# Mutating a minibinder against a halobacterial CTP/GMP synthase operon protein

How can a helical binder cover a nonpolar patch while satisfying the charges and backbone groups around it? That is the problem posed by this site on a CTP/GMP synthase operon protein from Halobacteria. All structures and binding outcomes here come from computation, not measurement.

Target sequence: MSMDAIVAGPDEDDIGEALEAAGADVARVTGVLSRPTLEEAGVLEAELYVLTDVSEATTIPIVCDLNDEIRTVVYARETIPDFIKGQLDLAVDPQLMDAAVVADELTS

Starting binder: SYEELMEKLKEAIERGGSKEEILEIIRRLVEEPGVPIRFLLLKVNYYLSISYEDKEEAREFFRELEAEAEKIEAEQ

Computed backbone of the complex, before any changes:
Amino acid sequence: MSMDAIVAGPDEDDIGEALEAAGADVARVTGVLSRPTLEEAGVLEAELYVLTDVSEATTIPIVCDLNDEIRTVVYARETIPDFIKGQLDLAVDPQLMDAAVVADELTS
Amino acid sequence: SYEELMEKLKEAIERGGSKEEILEIIRRLVEEPGVPIRFLLLKVNYYLSISYEDKEEAREFFRELEAEAEKIEAEQ
């Protein structure tokens, strides 16, 4: 049984690739994110939501509303907006920690 | 206990505790119950990411902690 994960935003720091290498099934979404887009990506059933684009930070409360069991992670170089900090299970600066280390923790 | 030490680590970082204080907590976690340094550094990265407003200040502090934590690991 593999973990179902969603990676929202560009994968320039390889968290999606690292999650796939660790055995997760990764659905990738980019561009303008909406409730229907997140549902089509499998958010209602997913175990993990990883945001790489902090300009889409409003998706964090949306995801938590749609699936109250999902783990929420920010993997981004930019400052994390204050309004989502209470809804994150993890936040990691890619400049300081490699995606492989993070993916191992998230899939373990 | 592990849970008590992890809470102390989180609190020390959130209130801007000294490098020496944080490293002492890390040392205790590594020695007993034997937490891997990489996991502790991941948690430090997390707590710094949510606590610091100045991204560059957080990065510099993390790198100082990382250098000293690797010395602790080498002593094992």

The site comprises a strand (Leu90 to Val92), loops bearing Arg77, Lys85 and Asp93, and helical residues including Leu96, Met97 and Glu105. The binder meets it with helices 3 and 4. Below, residues numbered 76 or higher belong to the target, and the rest to the binder. Each design modifies the running best, initially the starting binder.

## Lys55His and Arg59Glu

On helix 4, Lys55 and Arg59 both form salt bridges with target Asp93. Does replacing them with histidine and glutamate, respectively, gain or lose affinity?

Result: A large loss is predicted, and no reliable binding mode emerges. Removing positive charge and placing an acid near Asp93 probably turns attraction into repulsion, though the mutations' effects cannot be separated.

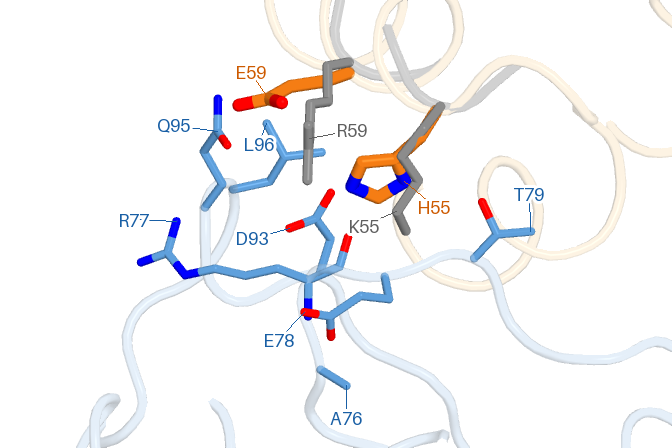
Lys55His and Arg59Glu, laid onto the earlier pose near target Arg77 and Asp93, with old side chains gray, new ones orange and target residues blue. Each close-up shows one of several predicted models, with close polar atoms joined by dashes; only those that persist from model to model count as bonds in the text.

## Tyr46His

Tyr46, on helix 3, hydrogen-bonds to the target's Leu88 backbone and lies against Asp89, Leu90 and Ala91. Does histidine give better affinity?

Result: Yes, predicted affinity is far better, and this becomes the running best. His46 keeps the Leu90 contact and hydrogen-bonds to the Ala91 backbone. The smaller ring seems better placed to pair with the strand.

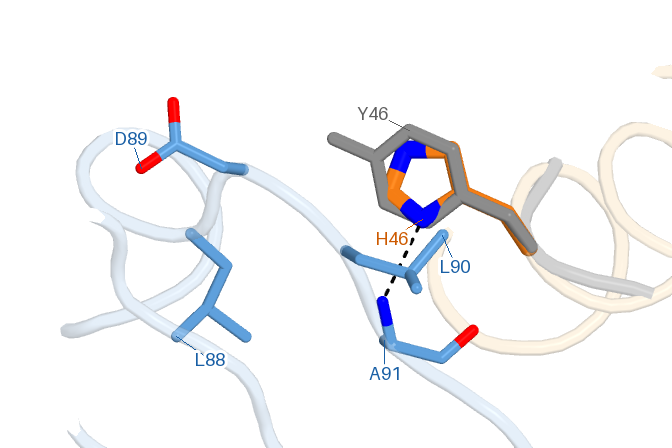
Tyr46His beside target Leu88, Leu90 and Ala91.

## Arg59Thr

Besides pairing with Asp93, Arg59 hydrogen-bonds to the target's Arg77 backbone and touches Gln95 and Leu96. What is the expected outcome with threonine?

Result: Binding is likely impaired. Thr59 only grazes Asp93 and Leu96, presumably lacking the reach and charge for arginine's polar contacts.

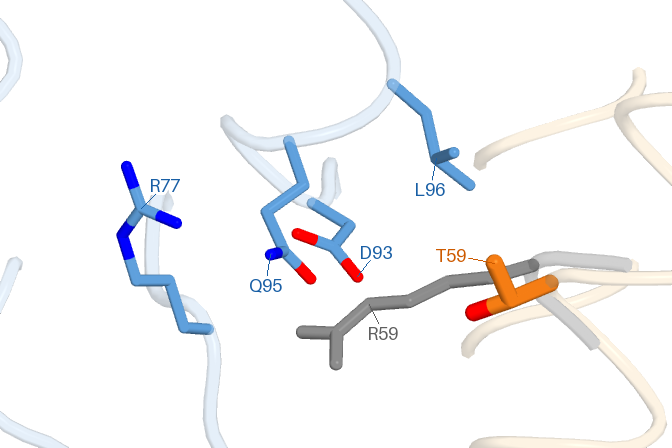
Arg59Thr with target Arg77, Asp93 and Leu96.

## Leu42Phe

Leu42, on helix 3, nestles against target Leu90, Val92, Met97 and Glu105. Is there any binding penalty from phenylalanine?

Result: Yes, a large predicted penalty, with no dependable placement of the binder. The rigid ring may be too bulky for the space leucine fills.

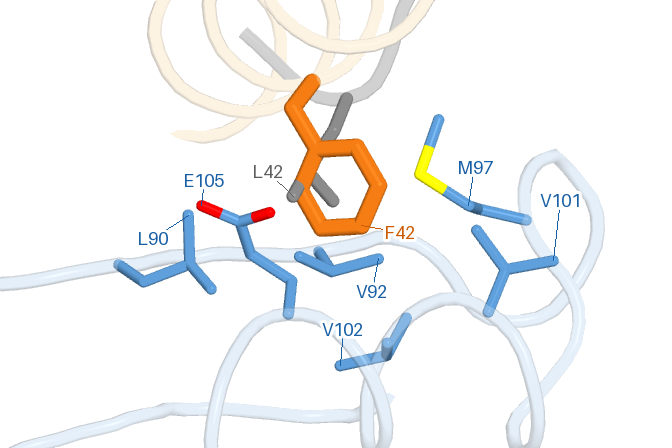
Leu42Phe among target Leu90, Val92, Met97 and Glu105.

## Arg59Asp

Arg59 links the target's Asp93 side chain and Arg77 backbone. Does an aspartate here gain or lose affinity?

Result: It loses much of its predicted affinity, and the bound arrangement is uncertain. Aspartate cannot make the salt bridge and probably repels Asp93.

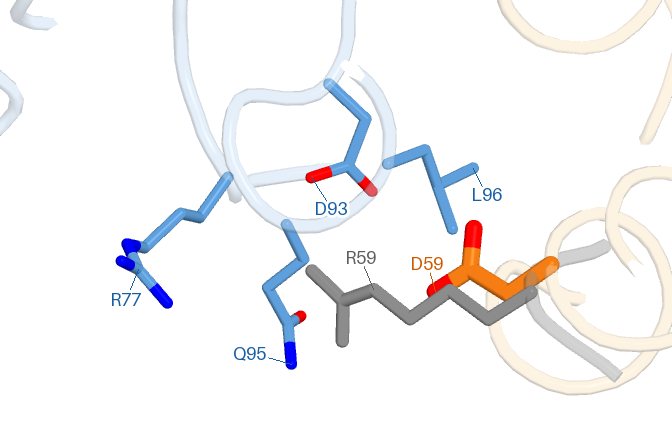
Arg59Asp near target Arg77 and Asp93.

## Arg59Pro

Arg59 reaches target Arg77 and Asp93 from within helix 4. Does proline give better affinity?

Result: No, computed affinity is far poorer, and no convincing complex forms in the prediction. Proline removes the charge and, lacking a backbone amide hydrogen, may also distort the helix.

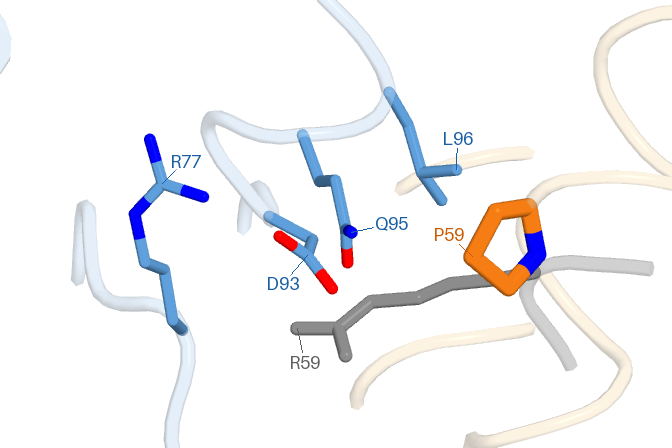
Arg59Pro with target Arg77, Asp93 and Gln95.

## Leu42Tyr and Asn45Arg

Leu42 sits against the target's strand and Met97. One turn along, Asn45 touches Val92 and Leu96 and hydrogen-bonds to the Asp93 backbone. What is expected from tyrosine at 42 with arginine at 45?

Result: Binding is predicted to be severely impaired, leaving no trustworthy contacts to inspect. Both replacements are larger, so crowding is plausible, but either could be responsible.

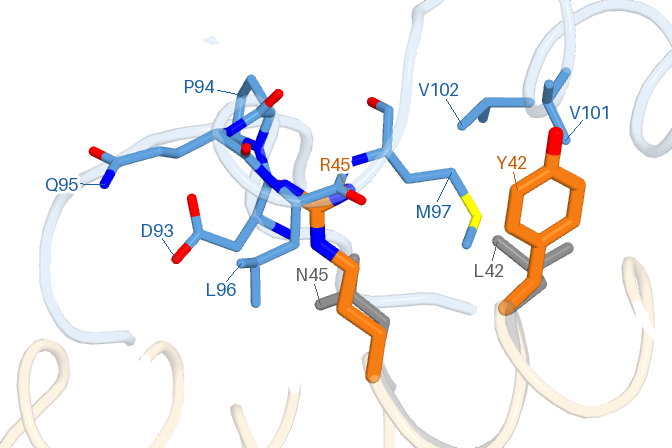
Leu42Tyr and Asn45Arg, laid onto the earlier pose near target Asp93, Leu96 and Met97.

## Lys55His and Arg59Asn

Lys55 touches target Thr79 and shares Asp93 with Arg59. Is there any penalty from histidine at 55 with asparagine at 59?

Result: Yes, a heavy predicted penalty, with the binder's position unresolved. No acid is introduced, which suggests that losing the two long, positive side chains is damaging enough.

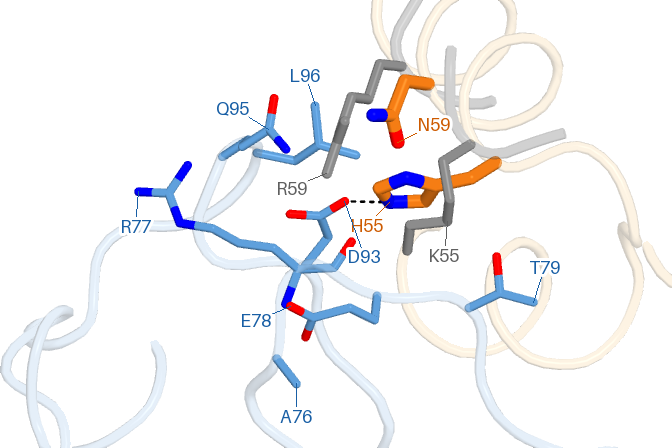
Lys55His and Arg59Asn near target Arg77, Thr79 and Asp93.

## Ser49Met and Ile50Gln

On helix 3, Ser49 touches target Ala91, and the Ile50 backbone hydrogen-bonds to Lys85. Does methionine at 49 with glutamine at 50 gain or lose affinity?

Result: It loses predicted affinity. Met49 adds contacts with Ile80, Val92 and Asp93, while Gln50 keeps the backbone bond and rests against Lys85 and Ala91. These added contacts do not explain the loss.

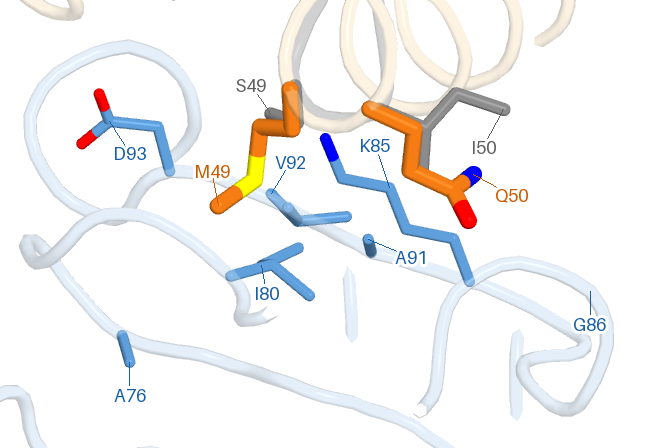
Ser49Met and Ile50Gln with target Ile80, Lys85 and Ala91.

## Ile50Met

Ile50 engages the target through its backbone bond to Lys85. Does methionine give better affinity?

Result: Yes, modelled affinity is far better, and Met50 joins His46 in the running best. The backbone bond persists, and the side chain now lies against Lys85 and Ala91, while Asn45 gains packing with Asp93 and Met97. A flexible, unbranched chain probably reaches surface that isoleucine cannot.

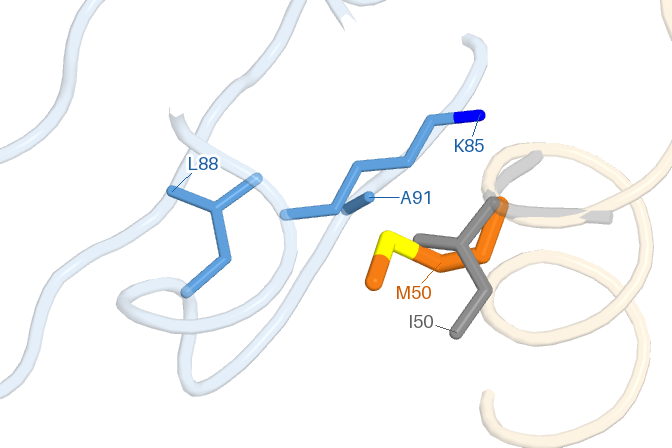
Ile50Met beside target Lys85, Leu88 and Ala91.

## Ser49Trp

Ser49 touches only target Ala91. What is the expected outcome with tryptophan?

Result: Binding is expected to be greatly impaired. Trp49 hydrogen-bonds to the Ala76 backbone and spreads over Arg77, Ile80 and Ala91 through Asp93. However, Lys55 loses its Asp93 salt bridge and Arg59 its Arg77 bond. Despite some new contacts elsewhere, the ring appears to displace more valuable ones.

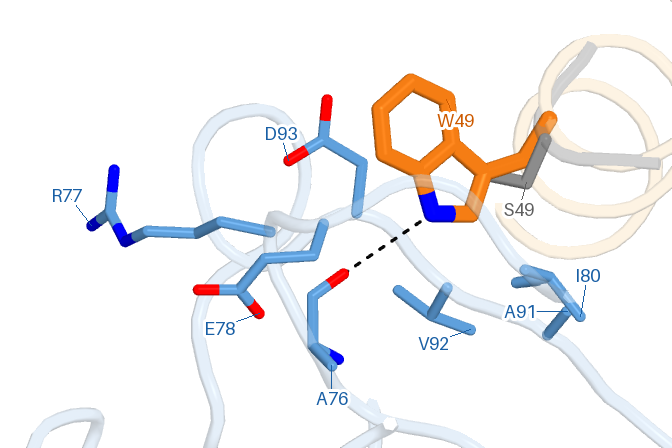
Ser49Trp among target Ala76, Arg77, Ile80 and Asp93.

## Ser49Tyr

Is there any penalty when Ser49, resting against target Ala91, becomes tyrosine?

Result: Yes, a large computed penalty. Tyr49 hydrogen-bonds to the Ala76 and Glu78 backbones and touches Ile80 and Ala91 through Asp93. Both salt bridges survive, so their loss cannot be the common cause. With either aromatic residue, Asn45 loses its packing against Asp93, hinting at a disturbed fit.

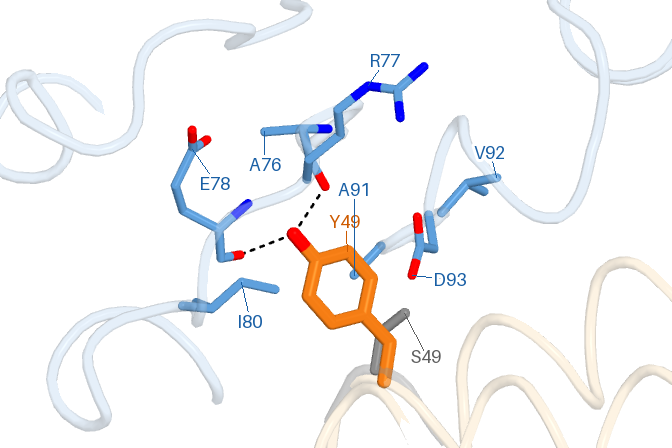
Ser49Tyr among target Ala76, Glu78, Ile80 and Asp93.

## Asn45Ser

Asn45 hydrogen-bonds to the target's Asp93 backbone and fits against Val92, Asp93, Leu96 and Met97. Does serine gain or lose affinity?

Result: Predicted affinity drops sharply. Ser45 retains only the Leu96 contact, and Met50 loses touch with Ala91. Serine is probably too short to reach the backbone or fill the space.

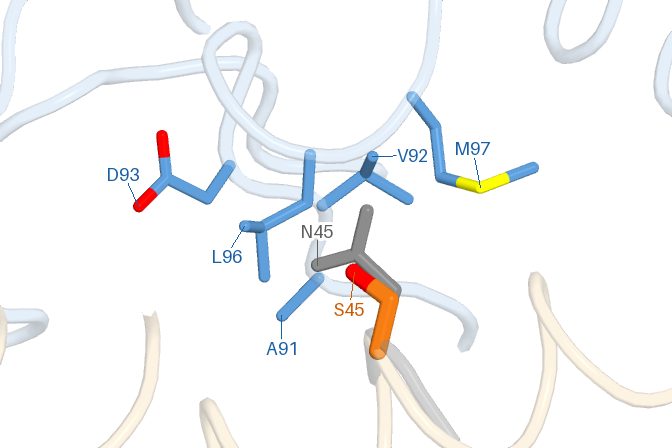
Asn45Ser with target Val92, Asp93, Leu96 and Met97.

## His46Trp

His46 touches target Leu90 and hydrogen-bonds to the Ala91 backbone. Does tryptophan give better affinity?

Result: No, predicted affinity is far poorer, with no reliable docking arrangement. Tyrosine and tryptophan both trail histidine, suggesting limited room beside the strand.

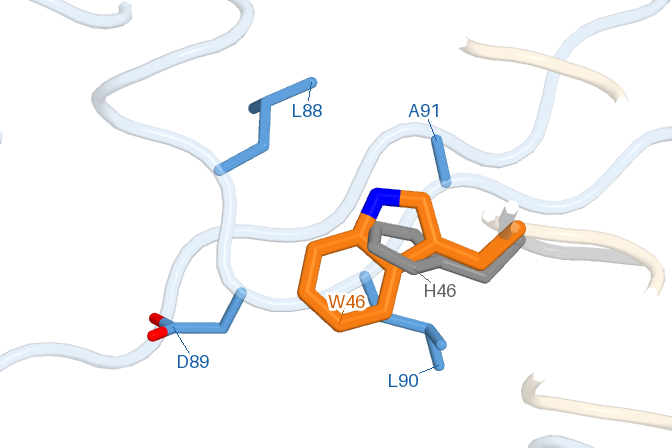
His46Trp beside target Leu90 and Ala91.

## Ser49Asn and Glu53Pro

Ser49 contacts target Ala91, while Glu53, in a binder loop, just brushes Thr79. What is expected from asparagine at 49 with proline at 53?

Result: Binding is predicted to be impaired. Asn49 adds a hydrogen bond to the Ala91 backbone, Pro53 makes no lasting contact, and Asn45 loses its packing against Asp93. Either extra bulk at 49 or a stiffened loop could be the cause.

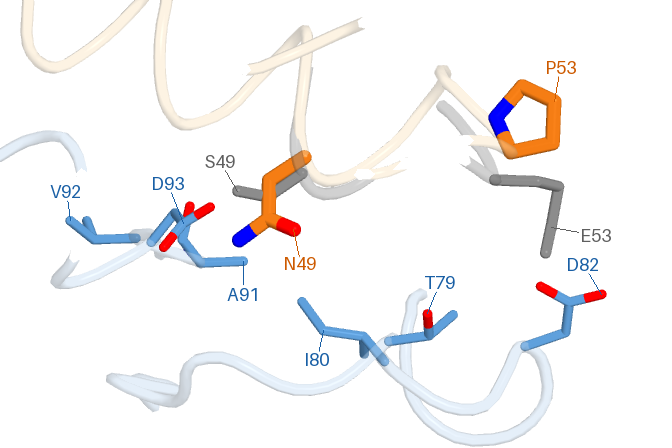
Ser49Asn and Glu53Pro near target Thr79, Ala91 and Asp93.

## Tyr52Trp and Phe62Tyr

Loop residue Tyr52 has no consistent target contact, and Phe62, on helix 4, leans on target Leu96. Is there any penalty from tryptophan at 52 with tyrosine at 62?

Result: None; predicted binding improves, making this the running best. Trp52 likewise makes no persistent contact, Tyr62 still meets Leu96, and Asn45 loses touch with Met97. The contacts do not explain the gain, and neither mutation can be credited alone.

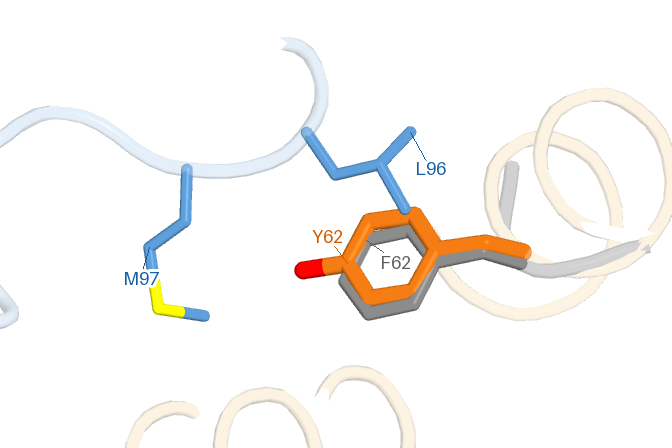
Phe62Tyr beside target Leu96 and Met97.

## What this target wants from a binder

The best design carries Tyr46His, Ile50Met, Tyr52Trp and Phe62Tyr. It has a confidently modelled interface and is predicted to bind far better than the start.

Final binder: SYEELMEKLKEAIERGGSKEEILEIIRRLVEEPGVPIRFLLLKVNHYLSMSWEDKEEAREFYRELEAEAEKIEAEQ

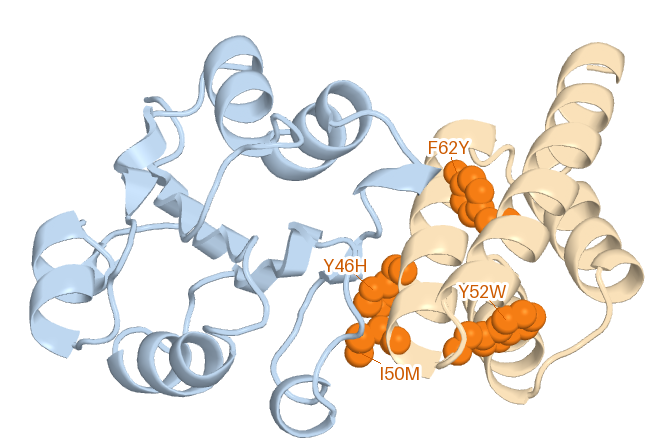
The final complex, with the target pale blue, the binder pale orange and the mutated side chains as orange spheres.

On helix 3, the predictions favor a close fit: leucine at 42 against target Met97 and Glu105, asparagine at 45 and histidine at 46 bonding to the Asp93 and Ala91 backbones, a small serine at 49, and methionine at 50 against Lys85 and Ala91. On helix 4, they favor long, positive side chains at 55 and 59 around Asp93, although only 59 is tested alone. An aromatic ring at 62 covers Leu96, with Tyr62 and Trp52 supported only as a pair.

The predictions disfavor short or acidic residues and proline at 59, aromatic rings at 42 and 49, and rings larger than histidine's at 46. Extra contacts alone are a poor guide: every design that enlarges position 49 adds some, yet is predicted to bind more weakly.